The target is an ArsR/SmtB family transcription factor from Actinomycetes.

Target sequence: MDRSTAKIFEALGDPVRRFILELVAADEQPAGAVVAAVQQRAPISQPGVSQQRKVLRGAGLVSVRAEGPRRLVARDPPGVDAARA

Starting antibody Fv, numbered sequentially along each chain: VH: DVQLQESGPSLVKPSQTLSLTCSVTGDSISSNRNSWIRKFPGNRLEYMGYVYGDGNTSYNPSLKSRISITRDTSKNQYYLDLNSVTTEDTATYYCANSRRRYWGQGTLVTVSA VL: DIVLTQSPATLSVTPGNSVSLSCRASQSVLMILHWYQQKSHESPRLLIKFADTSESGIPSRFSGSGSGTDFTLSINSVETEDFGMYFCQQSLVFPFTFGGGTKLEIK

Computed backbone of the complex, before any changes:
């Protein structure tokens, strides 16, 4: 198992991280909406949600782009493809 | 600039498959979520589903057994197949890319005997 | 599915006056609500994204507000080119859904 595949499996081991991926799979979402949606489902702080997003970004599963004052979180197809393989 | 253009038949008989093509210029479908949306007579809009450049799809559950969205990245095109159509599938069909900004002009498809 | 209810169904206005269009969601969509304009024989045009943020190139007379379940599109000093259909759309919960529309017409 190569290093990037192991990193992907590790990132997907947490139910919060899996929910974040589901949330952004169909459409990109503002970072604030990701936090709000996760907090409706789990007792986690905003910094805790941001940390889970950083783990997903480090594994190449999500990307973040700036658009004006917003940060938009989206599915990262190359990382998701690697998880499928 | 980015343009999307629907093409396909304007008339389909009941029980047949409706097949449409979206041709995209000015942007790559490989880097986008590529969508189909339809507008019924009476101005009701329905989000049908999408395909990513890697082939990942999701479909509106109201259509899941009848709908297939596919793509050909080498042609920069993506496709809609809607099986077993009825007169209730008569609508204007639009392709749209990610971020809701770029839409095709729409194509009216009538399902009639 | 999240139902979006737009009101009024038709809104008659004299150019130069201001109007507000309502969209109400059956459950919270946070701020993930978008507004489109569709004129006769045209495709939908995105006006406002994420409840309150104007899309690039949209005239400043269009503005959006609201969160949760209640949203408003405001058009300050309506111009003759503004007449047509207006739709709201949510994109928080798949399948994404649209409101039934408000027709803006000349009084």

All structures and binding outcomes here are computed, and none comes from an experiment.

Introducing heavy Arg100Trp + light Leu30Glu sharply decreases predicted affinity. In the baseline, the best design so far, heavy Arg100 forms a salt bridge with target Asp27, and light Leu30 rests on target Ala33 and Ala36. The mutant has no reliable pose, so its contacts are unknown. A charged glutamate may suit the nonpolar alanine patch poorly, but its effect cannot be separated from the tryptophan's.

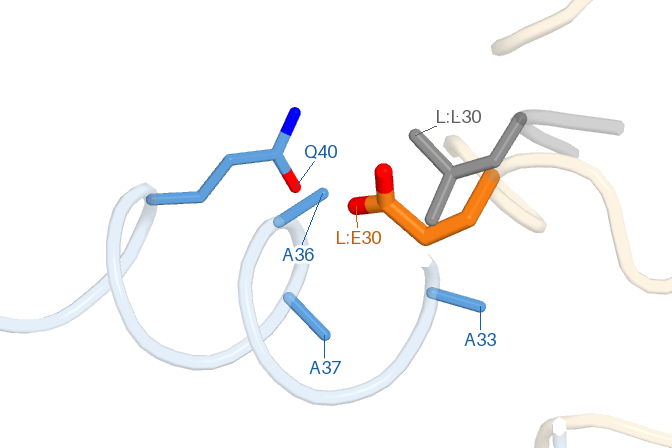
Light Leu30Glu near target Ala33, Ala36, Ala37 and Gln40, with the old side chain gray, the new one orange and target residues blue. Here and below, any dashes link polar atoms that lie close in one sampled model; the description keeps to bonds found in a majority of the models.

With light Ile32His, the binder likely ranks far below the baseline. Ile32 lies against target Pro30 and Ala33, and the mutant cannot be placed with confidence. This small hydrophobic surface probably accepts a branched aliphatic side chain more readily than a polar ring.

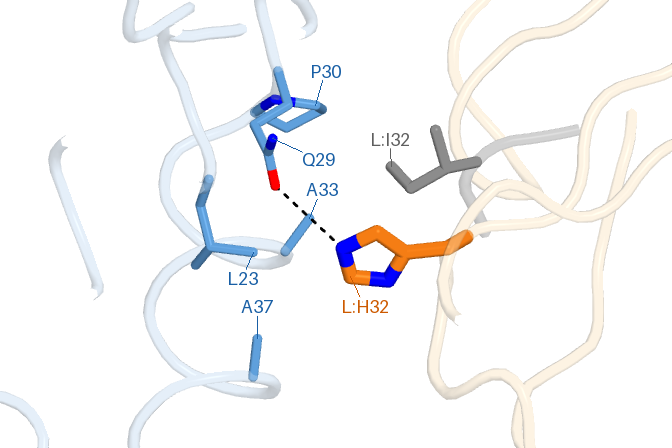
Light Ile32His near target Gln29, Pro30 and Ala33.

Predicted binding after heavy Tyr52Leu + heavy Arg100Met is weaker. Tyr52 hydrogen-bonds to the backbone of target Ala25 and leans on target Arg75, while Arg100 pairs with target Asp27. Neither new side chain can supply those polar interactions, but the pose is uncertain and the cause remains open.

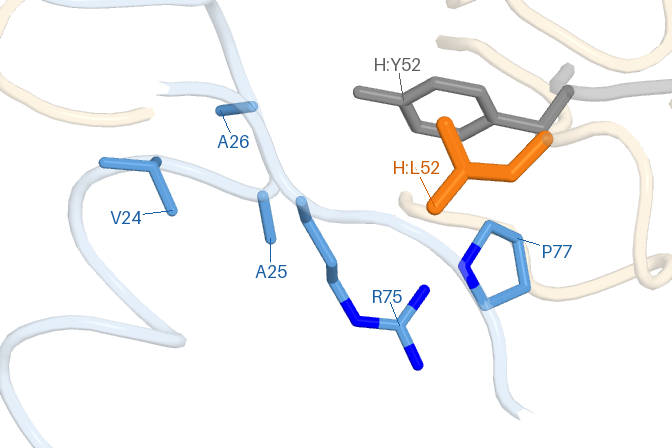
Heavy Tyr52Leu near target Ala25, Ala26 and Arg75.

When it comes to light Lys49Ser + light Phe96Trp, modelled binding gets much worse. Framework Lys49 forms a salt bridge with target Glu67, and Phe96 sits against target Ala26 and Asp27. No dependable pose emerges. Serine removes the charge and tryptophan may crowd the site, so either could be responsible.

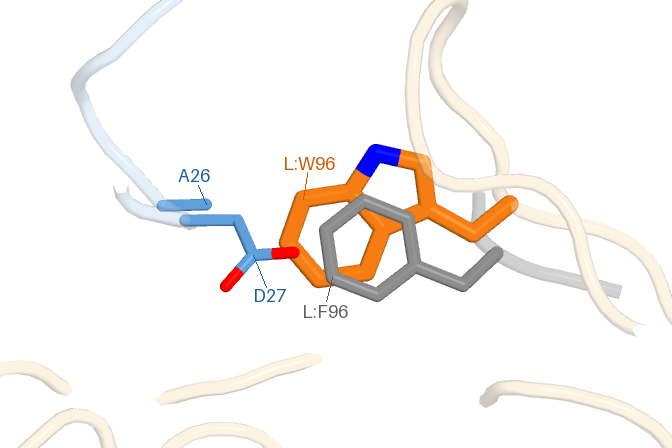
Light Phe96Trp near target Ala26 and Asp27.

Introducing heavy Arg99Trp decreases predicted affinity. Arg99 forms a salt bridge with target Glu28, although it also lies against the like-charged target Arg65. Tryptophan only packs against Glu28. The lost charge pair apparently matters more than any relief from repulsion.

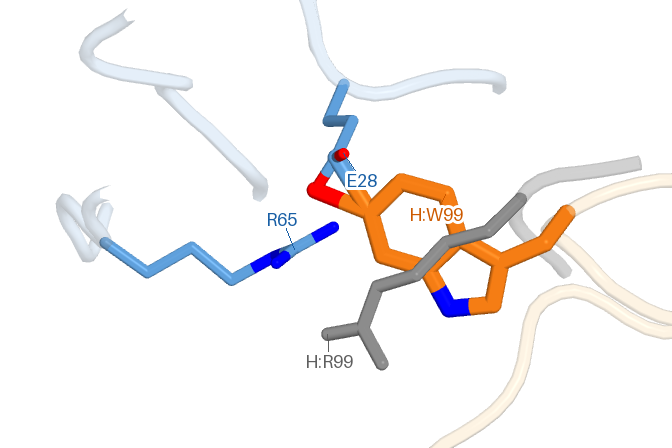
Heavy Arg99Trp near target Glu28 and Arg65.

With heavy Arg100Tyr + light Thr53Asp, the binder likely ranks below the baseline. The replacements remove the arginine paired with target Asp27 and the threonine hydrogen-bonded to target Arg70. Aspartate could in principle pair with Arg70, but target Glu67 is also nearby. The pose is too uncertain to show which replacement does the harm.

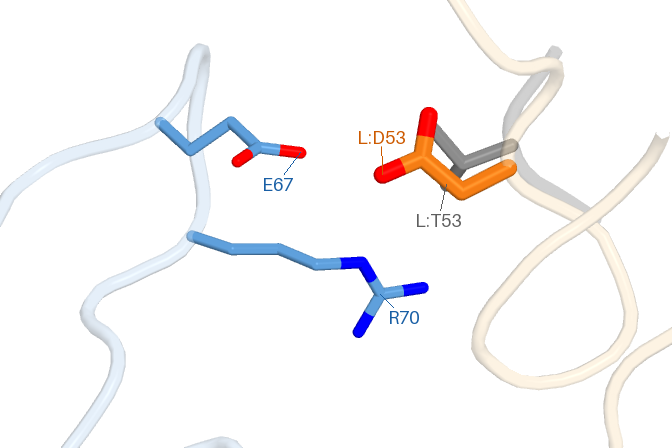
Light Thr53Asp near target Glu67 and Arg70.

Computed binding after heavy Tyr52Trp + heavy Arg99Trp is weaker. Trp52 keeps the hydrogen bond to the target Ala25 backbone, and packs on Ala25 in place of Arg75. Light Ser91 gains packing on target Asp27. Trp99 again touches target Glu28 without a salt bridge; since it lowers the prediction alone, it may account for this result too.

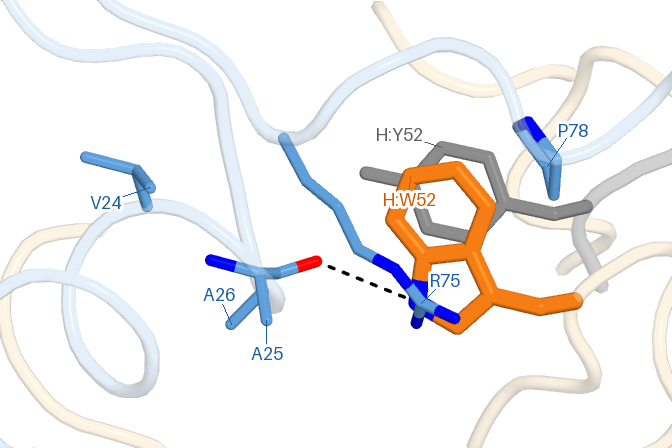
Heavy Tyr52Trp near target Ala25, Ala26 and Arg75.

For heavy Arg33Thr, predicted binding stays about where it was, and the baseline is kept. Arg33 contacts target Ala26 and Asp27, with a hydrogen bond to the Ala26 backbone and a salt bridge to Asp27. Threonine retains only the packing on Ala26, while heavy Arg99 settles against target Glu28. Arg33 seems dispensable, perhaps because heavy Arg100 also offers Asp27 a positive charge.

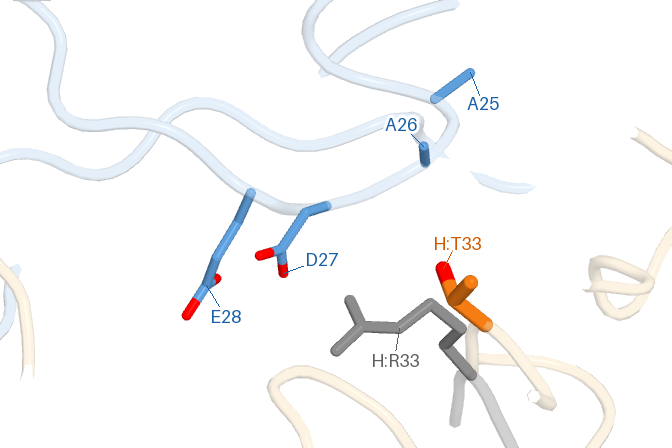
Heavy Arg33Thr near target Ala26, Asp27 and Glu28.

Introducing light Ser91Thr + light Val93Leu increases predicted affinity, and this mutant becomes the baseline. Thr91 preserves the serine's hydrogen bond to target Asp27 and its backbone hydrogen bond to target Gln29. Val93 has no steady contact, whereas the longer leucine just reaches target Leu23. The backbone of light Leu92 also gains a hydrogen bond to Gln29. The loop may be better seated, though neither replacement can take the credit alone.

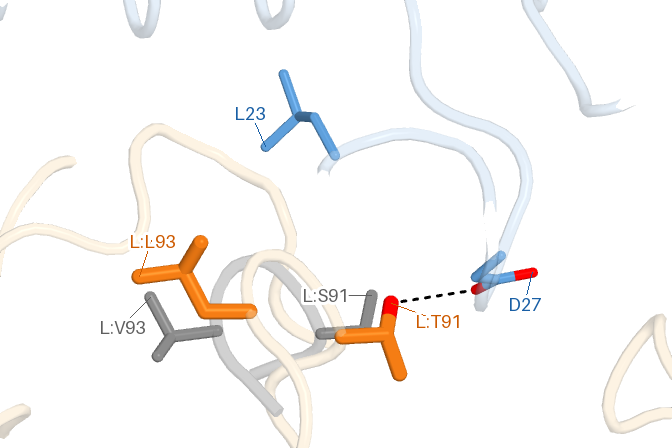
Light Ser91Thr + light Val93Leu near target Leu23 and Asp27.

With heavy Ser30Leu + light Phe50Gln, the binder likely ranks far below the baseline. Heavy position 30 makes no lasting target contact with either side chain. Light Phe50 spans target Pro30, Arg70 and Leu72, while glutamine keeps only Pro30. Losing the ring's broad packing is the likelier cause, although it is not tested separately.

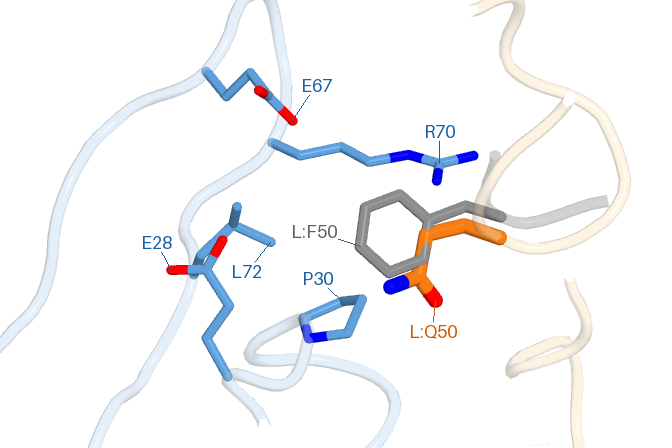
Light Phe50Gln near target Pro30, Arg70 and Leu72.

Predicted binding after light Phe96Leu is stronger, and the replacement is carried forward. Phe96 touches target Ala26 and Asp27; leucine touches only Ala26, and heavy Arg33 and Tyr50 lose their packing on that alanine. These losses do not explain the gain. A smaller side chain may ease crowding, which would also fit the poor prediction for the mutant containing Trp96.

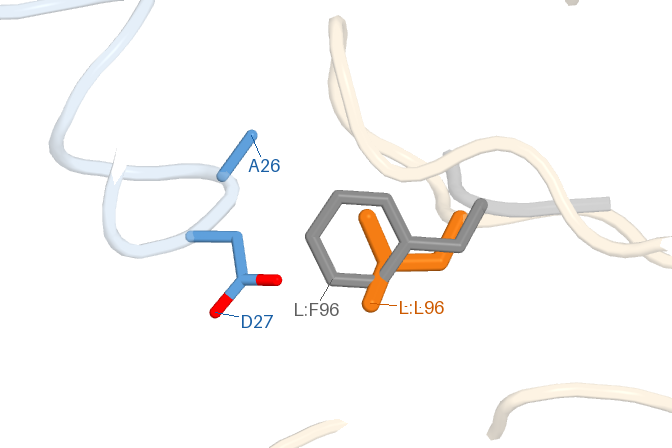
Light Phe96Leu near target Ala26 and Asp27.

When it comes to heavy Tyr52Ser + heavy Arg100Gly + heavy Arg101Lys, modelled binding stays about the same, and the baseline is unchanged. Tyr52 by now hydrogen-bonds to the target Arg75 backbone and packs on Arg75 and Pro77, whereas serine only grazes Arg75. Glycine gives up the salt bridge to target Asp27, and position 101 has no steady contact before or after. Neither Tyr52 nor Arg100 appears essential here, so the earlier setbacks may reflect the larger substitutes or their accompanying replacements.

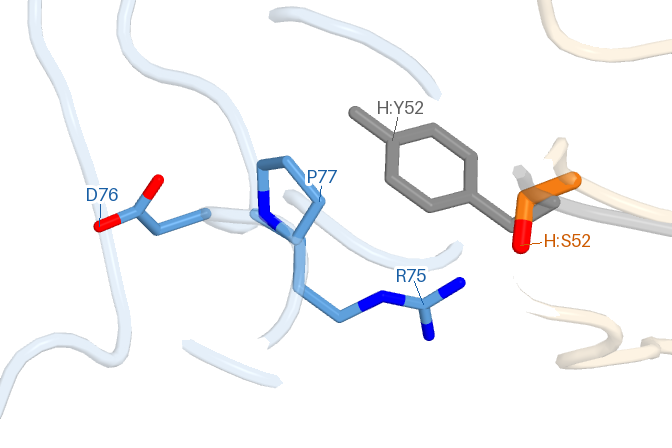
Heavy Tyr52Ser near target Arg75, Asp76 and Pro77.

Introducing heavy Arg33Asp + heavy Ser58Leu + light Leu30Ile increases predicted affinity, giving a new baseline. Arg33 at this stage hydrogen-bonds to the backbone of target Val24 and Ala25 and lies against target Asp27. Aspartate loses these contacts and puts a like charge near Asp27. Leu58 packs on target Ala25, where serine made no steady contact, and Ile30 keeps target Ala33 and Ala36 but releases Ala37.

Elsewhere, heavy Arg99 gains a salt bridge to target Asp27 and packing on Glu28, and is no longer close to Arg65. Light Leu93 reaches target Phe19. The added hydrophobic contact and better placed Arg99 may outweigh the repulsion, but no single replacement is isolated.

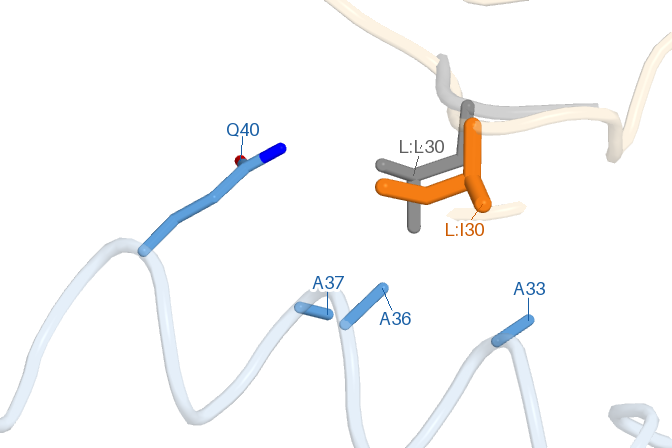
Light Leu30Ile near target Ala33, Ala36 and Ala37.

With heavy Tyr50His + light Leu93Val, the binder likely ranks below the baseline. Tyr50 hydrogen-bonds to the target Ala25 backbone, while histidine only brushes Ala25 and Ala26. Leu93 packs on target Phe19 and Leu23, while valine makes glancing contact with Leu23 and Ala26. Both shorter side chains seem to lack reach, and either could contribute.

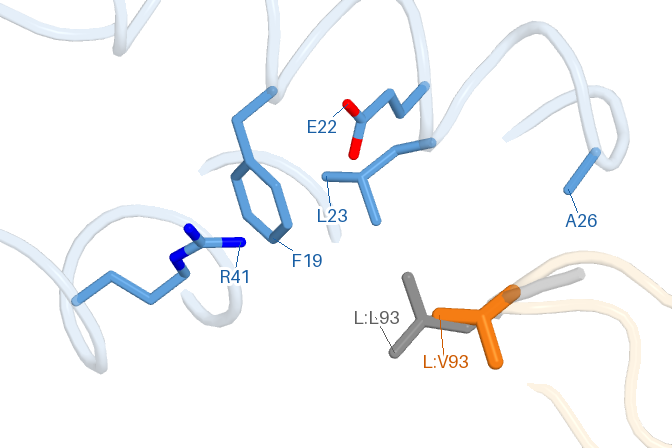
Light Leu93Val near target Phe19, Leu23 and Ala26.

Computed binding after light Ser28Asp is about the same, so serine stays. Ser28 just grazes target Gln40, and aspartate both hydrogen-bonds to it and packs against it. The new bond may do little more than replace bonds to water.

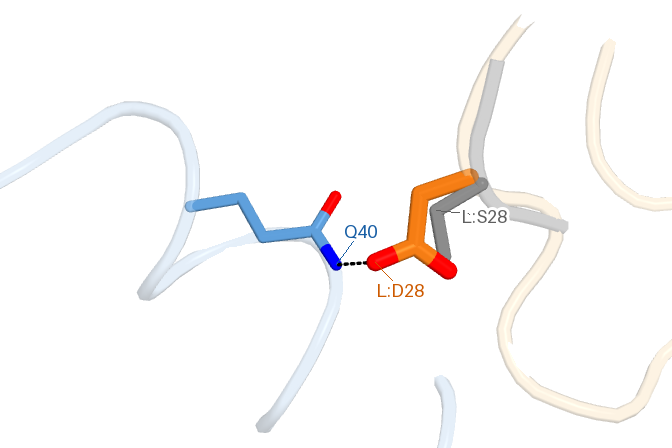
Light Ser28Asp near target Gln40.

The best design carries heavy Arg33Asp + heavy Ser58Leu + light Leu30Ile + light Ser91Thr + light Val93Leu + light Phe96Leu. It is predicted to bind far better than the start, with a confidently modelled interface.

Final sequence: VH: DVQLQESGPSLVKPSQTLSLTCSVTGDSISSNDNSWIRKFPGNRLEYMGYVYGDGNTLYNPSLKSRISITRDTSKNQYYLDLNSVTTEDTATYYCANSRRRYWGQGTLVTVSA VL: DIVLTQSPATLSVTPGNSVSLSCRASQSVIMILHWYQQKSHESPRLLIKFADTSESGIPSRFSGSGSGTDFTLSINSVETEDFGMYFCQQTLLFPLTFGGGTKLEIK

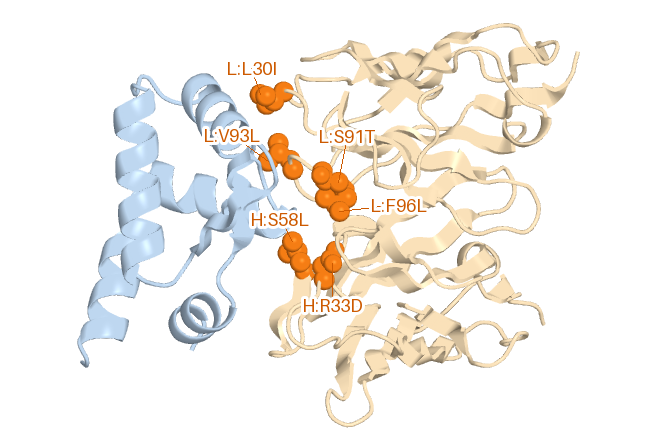
The final complex, with the target pale blue, the binder pale orange and side chains that differ from the start as orange spheres.

The predictions favor a binder that covers the target's nonpolar patches with closely fitted hydrophobic side chains. These are aliphatic residues at light 30 and 32 over target Pro30, Ala33 and Ala36, and an aromatic ring at light 50 across target Pro30, Arg70 and Leu72. Leucine is favored over phenylalanine at light 96, beside target Ala26. Leucines at light 93, reaching target Phe19 and Leu23, and heavy 58, on target Ala25, also belong to improved mutants, though neither is tested alone.

Among polar contacts, the predictions favor arginine at heavy 99 for target Asp27 and Glu28. The best design also keeps a small hydroxyl side chain at light 91 for target Asp27, and heavy Tyr50 for the target Ala25 backbone. Light Lys49, light Asp52 and heavy Asp54 complement target Glu67, Arg70 and Arg75 respectively, though their individual worth is not established. Heavy 33 tolerates varied side chains, and heavy 52 and 100 accept small ones in the combination tried.

The predictions argue against histidine at light 32 and tryptophan at heavy 99. With less certainty, they also disfavor polar side chains at light 30 and 50 and extra bulk at light 96.